Designing a minibinder against CoA pyrophosphatase

The starting design is an 81-residue minibinder with three helices and two strands. Its second strand pairs with a strand of the target, CoA pyrophosphatase from Alkalimarinus, and its first helix lies alongside.

Target sequence: MTRSSVATVLRDYSGELQVLLIKRAQKAGDRWSGHIAFPGGREQQEDRNIRETAIRETSEEIGLGLSTDNYIGRMSDVMTLAHGTRKPMVVSPYAFKLEGDPRFTINHEVDQVIWLPVSFLADKRNRETMVWEKKGMSVKLPCYFYGEHRIWGLTLKMLDELVFDILL

Starting design: SRARREILRVLDRMERILQEEVDEDPGNSAARFALQQVRQLRRRIRRSRADNDADIFAPANGKDAFIDAEDDDLFLIIRLR

Here is the predicted structure of the unmutated complex.
């Protein structure tokens, strides 16, 4: 079983609570190319704990320094298992609150940083359905579109917990 | 339907993988919880009508396990408690 962590980073911007997401860079052979996700990644040997993984990956991916002063809590662990893999992965989301107006330095794994309003996610009128078609299957799945950015899958499930189970 | 048959095959494979995790480490409460959730989800799918796939993919309030899809693949997603 493998372990990863993500950072759910919040800010209050002009009276609006927002959550930080990234658009992953386009990369040949990467199934996650162009997906909207939280910053984060796999645990490495030098990480002292899985929360440190989220902090390190956020610094590496977008140049954002998170510390214990920003930490506000842990969300539910999520286990994922893709059909084509032999190992489950556990993803641990850690929540942080920022003060001020952070600066970003994105790396090669990230195309864009996105601040998504919590009010957008909380408005049920923004919740949509998309159709996924593969291998002769046609399946309807929940999503959001924030501008051109489609938010779905694991990211949507974590956002649902953040918005509806924790913040509201 | 094809989606229903494919999902049941996916769940059977995922159950075998999770059972191996439990067999290797019986103290792995996350793997045991996930295994229980896979079994419950399979039972729900077996009870559903073949022409009503919406019940299989719609997350229900209070459900901790569901099948989602990304790119070319199906994912089992389990919220651990």
């Amino acid at each position: 079983m493998t372990r990863s962590s993500v950072a759910t980073v919040l800010r209050d911007y002009s009276g609006e609570l927002q959550v930080l997401l990234i658009k992953r860079a386009q990369k040949a052979g990467d199934r996650w190319s162009g997906h909207i996700a939280f910053p984060g990644g796999r645990e490495q040997q030098e990480d002292r704990n899985i929360r440190e993984t989220a902090i390190r990956e956020t610094s590496e991916e977008i140049g954002l320094g998170l510390s214990t002063d920003n930490y506000i809590g842990r969300m539910s662990d999520v286990m994922t298992l893709a059909h084509g893999t032999r190992k489950p992965m556990v993803v641990s989301p850690y929540a942080f609150k920022l003060e001020g107006d952070p600066r970003f330095t994105i790396n090669h794994e990230v195309d864009q940083v996105i601040w998504l309003p919590v009010s957008f996610l909380a408005d049920k009128r923004n919740r949509e359905t998309m159709v996924w078609e593969k291998k002769g299957m046609s399946v309807k799945l929940p999503c959001y579109f924030y501008g051109e950015h489609r938010i779905w899958g694991l990211t949507l499930k974590m956002l649902d917990e953040l918005v509806f189970d924790i913040l509201l | 339907s094809r989606a229903r048959r494919e999902i049941l095959r996916v769940l059977d494979r995922m159950e075998r993988i999770l059972q191996e995790e439990v067999d290797e480490d019986p103290g792995n409460s996350a793997a045991r919880f996930a295994l229980q959730q896979v079994r419950q989800l399979r039972r729900r799918i077996r009870r559903s009508r073949a022409d009503n796939d919406a019940d299989i993919f719609a997350p229900a309030n209070g459900k901790d396990a569901f099948i989602d899809a990304e790119d070319d693949d199906l994912f089992l997603i389990i919220r651990l408690r």

All structures and binding changes here come from computation, with nothing measured. Each round mutates the current lead, initially the starting design. Mutated residues belong to the binder, and the residues they touch belong to the target.

1. Problem: Arg2, in the first helix, rests on target Gly136. What does R2A do? Solution: Predicted affinity is about the same, and the lead stays. Ala2 has no steady contact, so the arginine's packing seems dispensable.

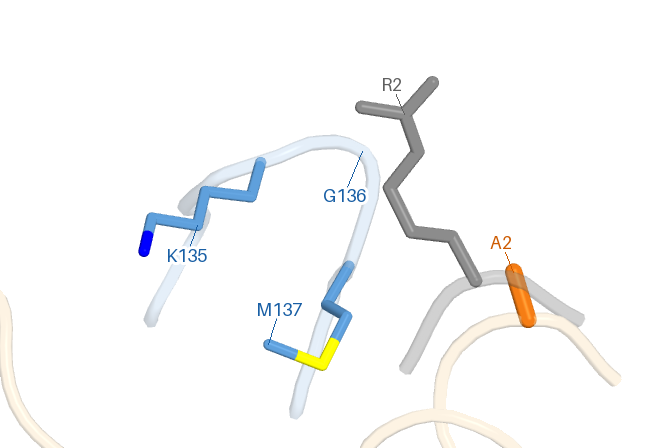
R2A near target Lys135, Gly136 and Met137, with the old side chain gray, the new one orange and target residues blue. Here and below, any dashes link polar atoms that lie close in one sampled model; the description keeps to bonds found in a majority of the models.

2. Problem: First-helix Glu6 packs against target Met137, third-helix Ala54 has no steady partner, and loop residue Asp71 hydrogen-bonds to His35 and Trp132. How do E6A, A54N and D71G fare? Solution: They are expected to enhance affinity, and this becomes the current lead. Ala6 meets target His83, Gly71 keeps only the backbone bond to Trp132, and Asn54 lies along Ser138 to Lys140, pairing backbones with Lys140. That added foothold may help, though no mutation is tested alone.

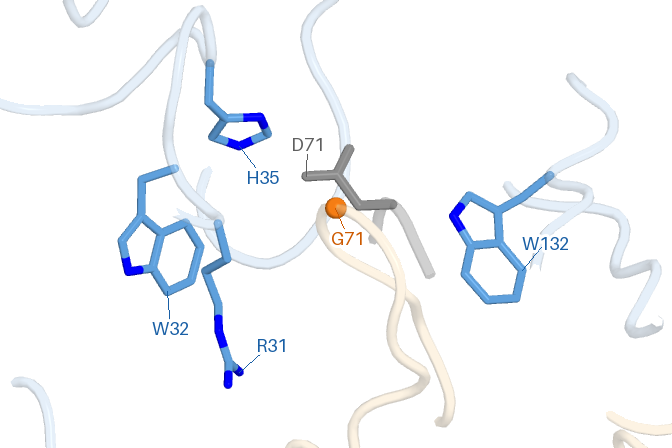
D71G with target Arg31, Trp32, His35 and Trp132.

3. Problem: First-helix Arg9 grazes target His83. In the second strand, Asp73 hydrogen-bonds to His83 and Gly84, while Leu74 covers Trp132 and Met137. What follows from R9V, D73A and L74F? Solution: Computed binding goes down. Val9 loses touch and Phe74 keeps leucine's partners, but Ala73 cannot supply aspartate's hydrogen bonds, a plausible cause.

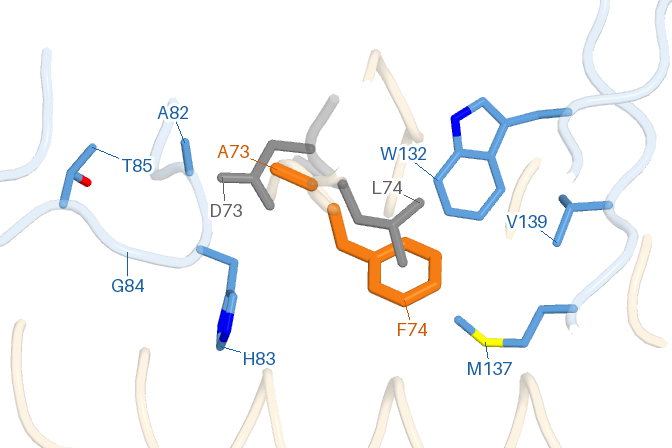
L74F and D73A with target His83, Gly84, Trp132 and Met137.

4. Problem: Loop residue Asn52 has no steady contact, Asp73 holds the target's His83 loop, and second-strand Ile78 pairs backbones with target Met79. What about N52W, D73V and I78W? Solution: This is expected to be a much weaker binder. The pose shifts, Trp52 finds no partner, Val73 barely reaches the loop, and Trp78 presses on Met79. Lost polar bonds or added bulk could be responsible.

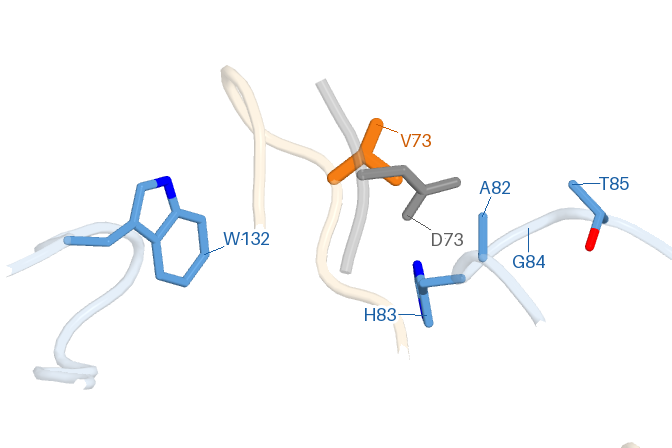
D73V with target Ala82, His83 and Gly84.

5. Problem: Asn54 pairs with target Lys140 and Ile78 with Met79, while second-strand Arg79 bonds to Lys157's backbone and forms a salt bridge with Glu161. How do N54W, I78F and R79T compare? Solution: Predicted affinity is far lower. Trp54's backbone bond goes to Ser138 instead, Phe78 packs on Met79, and Thr79 scarcely reaches the target helix. Short threonine may leave a gap, but the effects are entangled.

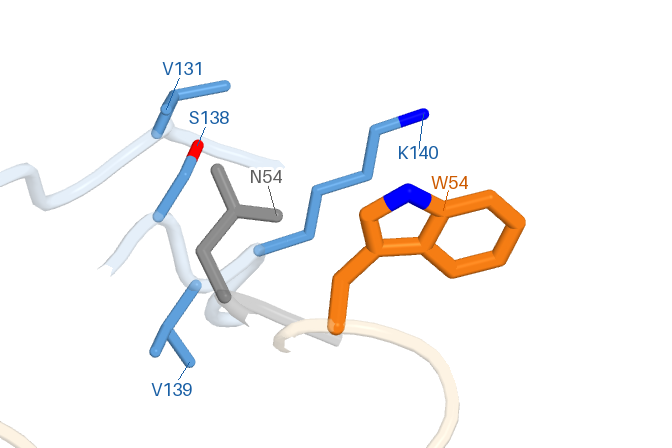
N54W with target Ser138, Val139 and Lys140.

6. Problem: First-helix Ala3 touches target Met137. What does A3M change? Solution: It is predicted to be tolerated, without displacing the lead. Met3 also reaches Ser138, while binder Asn54 loses Lys140 and Asn52 picks it up, so gains and losses may cancel.

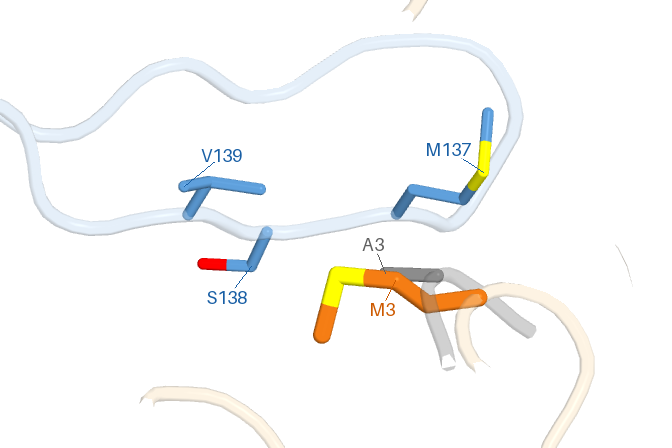
A3M with target Met137, Ser138 and Val139.

7. Problem: Arg79 packs on target Ser76 and bonds to Lys157 and Glu161. What happens with R79M alone? Solution: Computed binding holds level, and the lead is unchanged. The methionine packs against target Val78 and Glu161, suggesting that a long, flexible side chain can substitute for the charge.

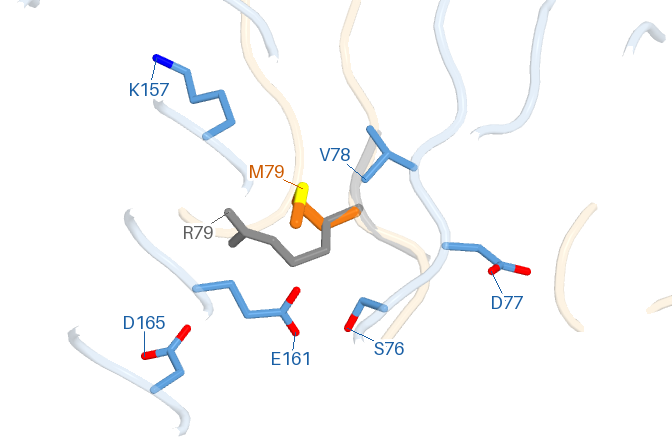
R79M with target Val78, Lys157 and Glu161.

8. Problem: First-strand Phe66 rests on target Lys157, loop residue Asp72 forms a salt bridge with Lys134, and Asp73 bonds to His83 and Gly84. What do F66V, D72S and D73F bring? Solution: They are expected to reduce affinity sharply. Val66 hardly meets Lys157, Ser72 hydrogen-bonds to Lys134, and Phe73 merely packs on His83. Removing both carboxylates beside positively charged target residues probably contributes.

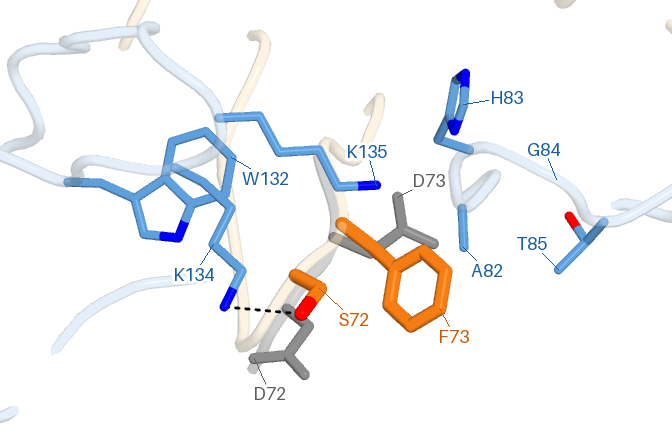
D73F and D72S with target His83, Gly84 and Lys134.

9. Problem: First-helix Val10 packs against target Leu81 and His83, first-strand Glu70 touches Trp32 and bonds to His35, and Asp72 pairs with Lys134. How do V10K, E70I and D72Y fare? Solution: The combination is predicted to be very damaging. Lys10 loses steady contact, while Ile70 and Tyr72 pack on Trp32 and Lys134 without polar bonds. Charge may suit position 10's greasy surroundings poorly, though all three could matter.

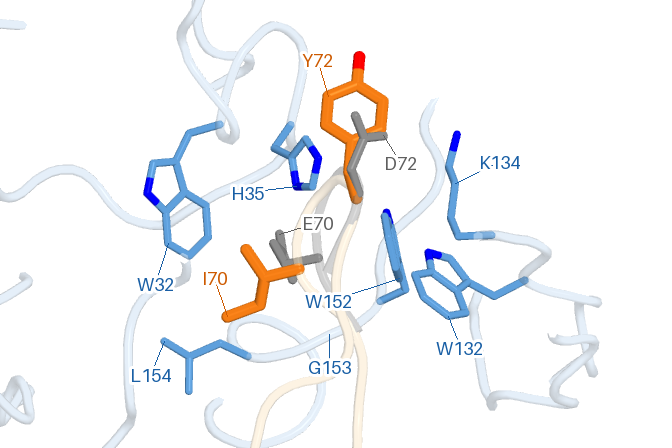
E70I and D72Y with target Trp32, His35 and Lys134.

10. Problem: Ala3 touches target Met137, Ile78 pairs with Met79, and Arg79 reaches Lys157 and Glu161. What comes of A3F, I78M and R79S? Solution: Computed binding goes down steeply. Phe3 adds Trp132 and Val139, and Met78 packs on target Met79, but Ser79 only brushes its neighbors. As in round 5, a short residue at 79 accompanies a change at 78, so either may be costly.

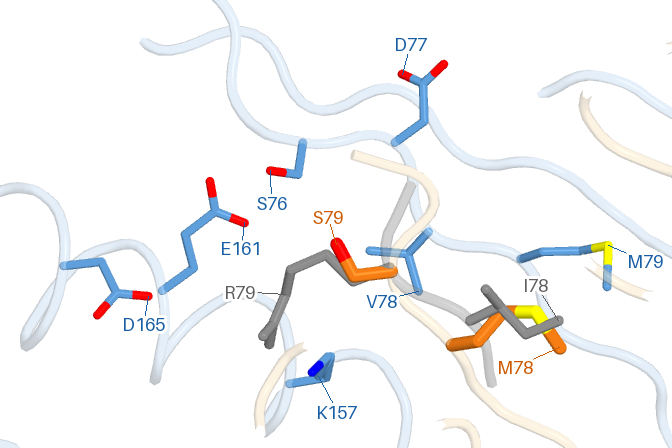
R79S and I78M with target Met79, Lys157 and Glu161.

11. Problem: First-helix Met14 spans target Met79, Leu81 and Pro88. What is the effect of M14V? Solution: Predicted affinity is lower. Val14 retains only Leu81, and binder residues 6, 10 and 13 also lose contacts. Methionine's reach across this hydrophobic patch probably helps seat the helix.

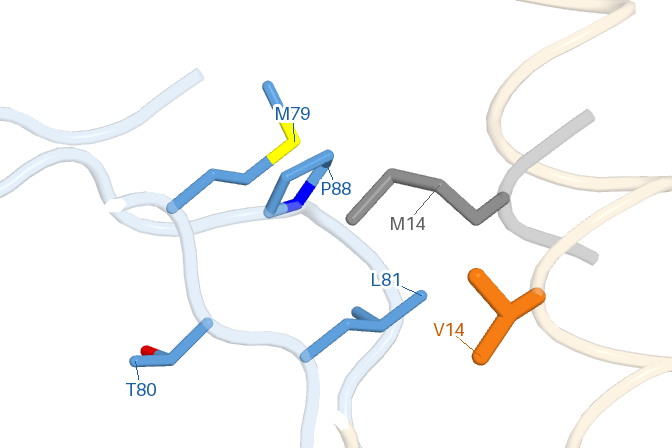
M14V with target Met79, Leu81 and Pro88.

12. Problem: The binder's terminal Arg81 lightly touches target Ser76, Glu161 and Asp165. What does R81L do? Solution: The mutant is expected to be a far weaker binder. The leucine has no steady partner. Such faint contacts hardly explain the size of the loss, though attraction between arginine and the acidic helix may matter.

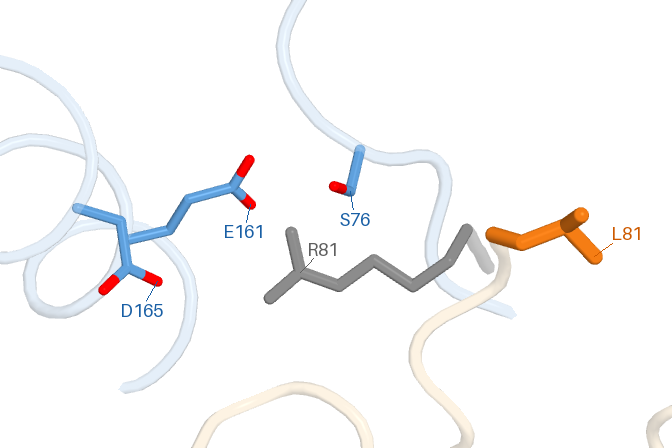
R81L with target Ser76, Glu161 and Asp165.

13. Problem: Asp73 packs on target Ala82 and hydrogen-bonds to His83 and Gly84. How does D73P fare? Solution: It is expected to reduce affinity greatly. The pose shifts, and Pro73 only skims target Leu81. Like the other replacements here, proline loses the hydrogen bonds, and its rigid ring may also distort the strand.

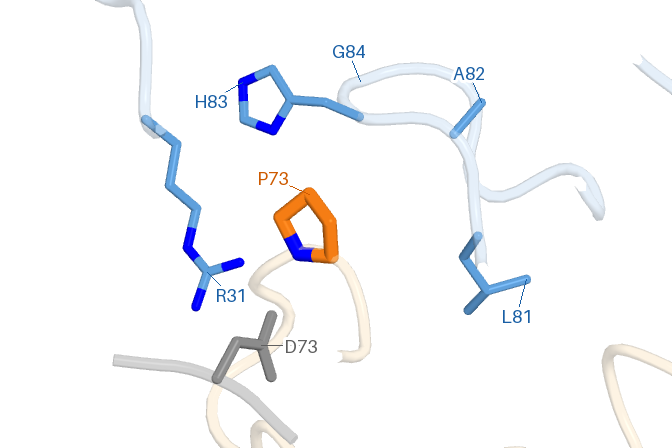
D73P, with the old binder laid onto the new pose, near target Leu81, His83 and Gly84.

14. Problem: Salt bridges link first-strand Asp68 to target Lys157, Asp72 to Lys134, and Arg79 to Glu161. What follows from D68E, D72N and R79Y? Solution: Computed binding goes down. Glu68 keeps its bridge, Asn72 only packs on Lys134, and Tyr79 touches Val78 and bonds to Lys157's backbone. Since round 7 tolerates an uncharged residue at 79, the lost charge at 72 is a reasonable suspect.

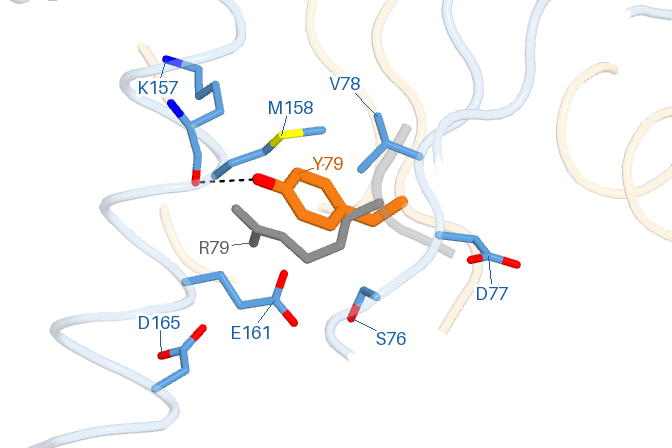
R79Y with target Val78, Lys157 and Glu161.

15. Problem: Second-strand Phe75 packs against target Arg31, Trp32, Thr80 and Ala82. What happens with F75V? Solution: The mutation is predicted to be advantageous, and this becomes the current lead. Val75 sits on target Leu81 and Ala82, and binder Asp73 gains a salt bridge with Lys135. Valine favors strand geometry, and its smaller size may let its neighbors settle better.

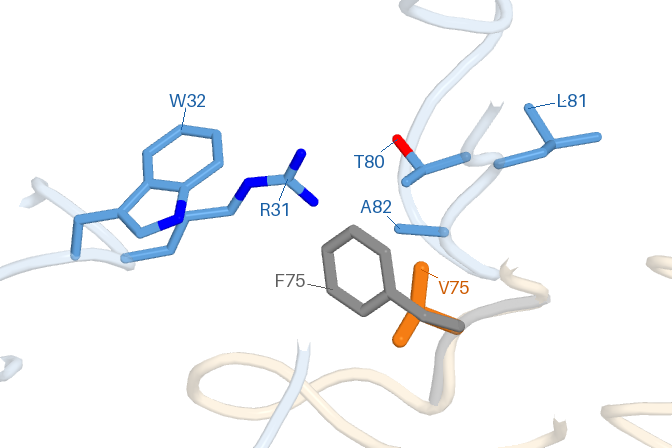
F75V with target Arg31, Trp32, Leu81 and Ala82.

16. Problem: First-helix Arg13 bonds to the backbone of target Ala82, His83 and Thr85, Asp72 pairs with Lys134, and second-strand Leu76 pairs backbones with Leu81. What about R13Q, D72L and L76Y? Solution: Predicted affinity is much lower. Gln13 and Leu72 barely touch the target, and Tyr76 pairs with Met79 instead. Lost polar anchors and altered strand pairing could both contribute.

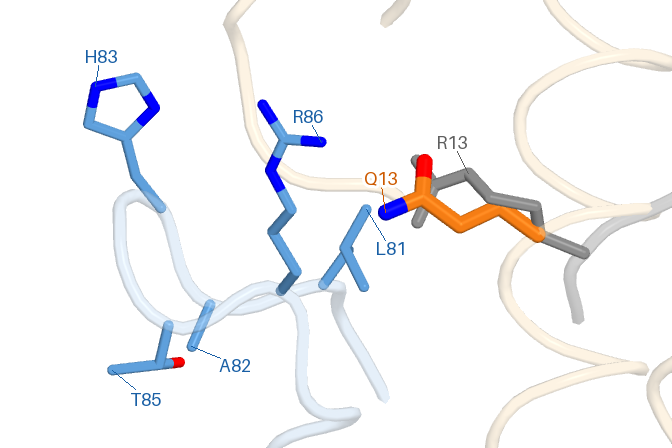
R13Q with target Ala82, His83 and Thr85.

17. Problem: First-helix Arg16 has no steady target contact. What does R16E do? Solution: Computed binding is essentially unchanged, and the lead stays. Glu16 is equally uninvolved, which probably explains why reversing the charge matters so little.

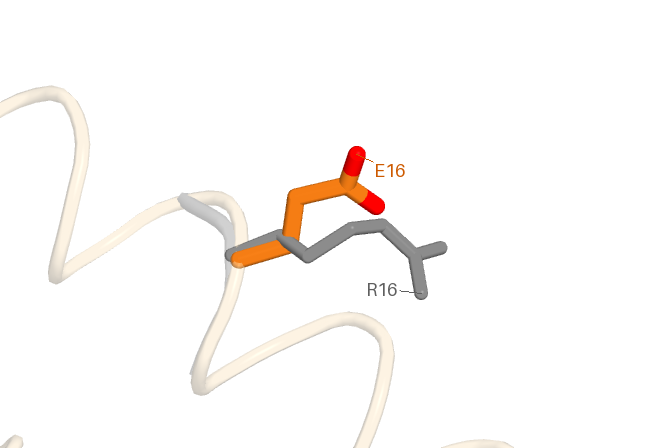
R16E, with no target residue close enough to be drawn.

The best design is the round 15 lead, carrying E6A, A54N, D71G and F75V. It has a confidently modelled interface and is expected to be a much stronger binder than the start.

Final design: SRARRAILRVLDRMERILQEEVDEDPGNSAARFALQQVRQLRRRIRRSRADNDNDIFAPANGKDAFIDAEGDDLVLIIRLR

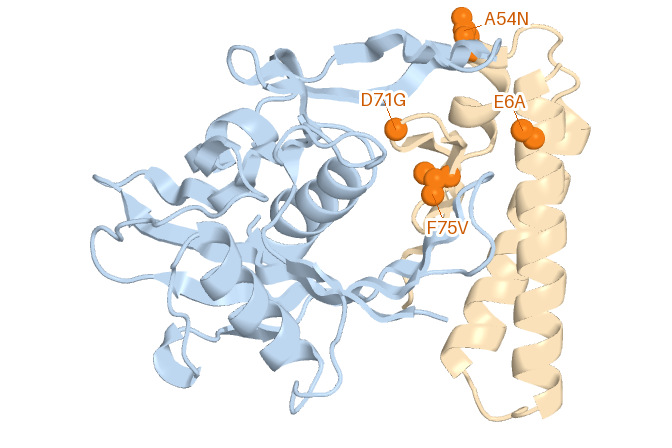
The final complex, with the target pale blue, the binder pale orange and side chains that differ from the start as orange spheres.

The predictions favor a binder whose residues 74, 76, 78 and 80 pair backbones with target His83, Leu81, Met79 and Asp77, with compact valine preferred to phenylalanine at 75. Beside this strand, binder Met14 and Val10 cover the hydrophobic patch around target Leu81, and Arg13 bonds to the neighboring loop's backbone. Ala6, Asn54 and Gly71 are favored as a group.

Complementary charges surround this core: binder Asp68, Asp72 and Asp73 face target lysines and Arg31, while Arg81 meets Asp165. Binder position 79 accepts long arginine or methionine, and positions 2, 3 and 16 show some freedom.

Single mutations argue against valine at 14, proline at 73 and leucine at 81. Less certainly, because they come in combinations, the predictions also disfavor other losses of Asp72 or Asp73, larger residues at 76 or 78, short ones at 79, lysine at 10 and glutamine at 13.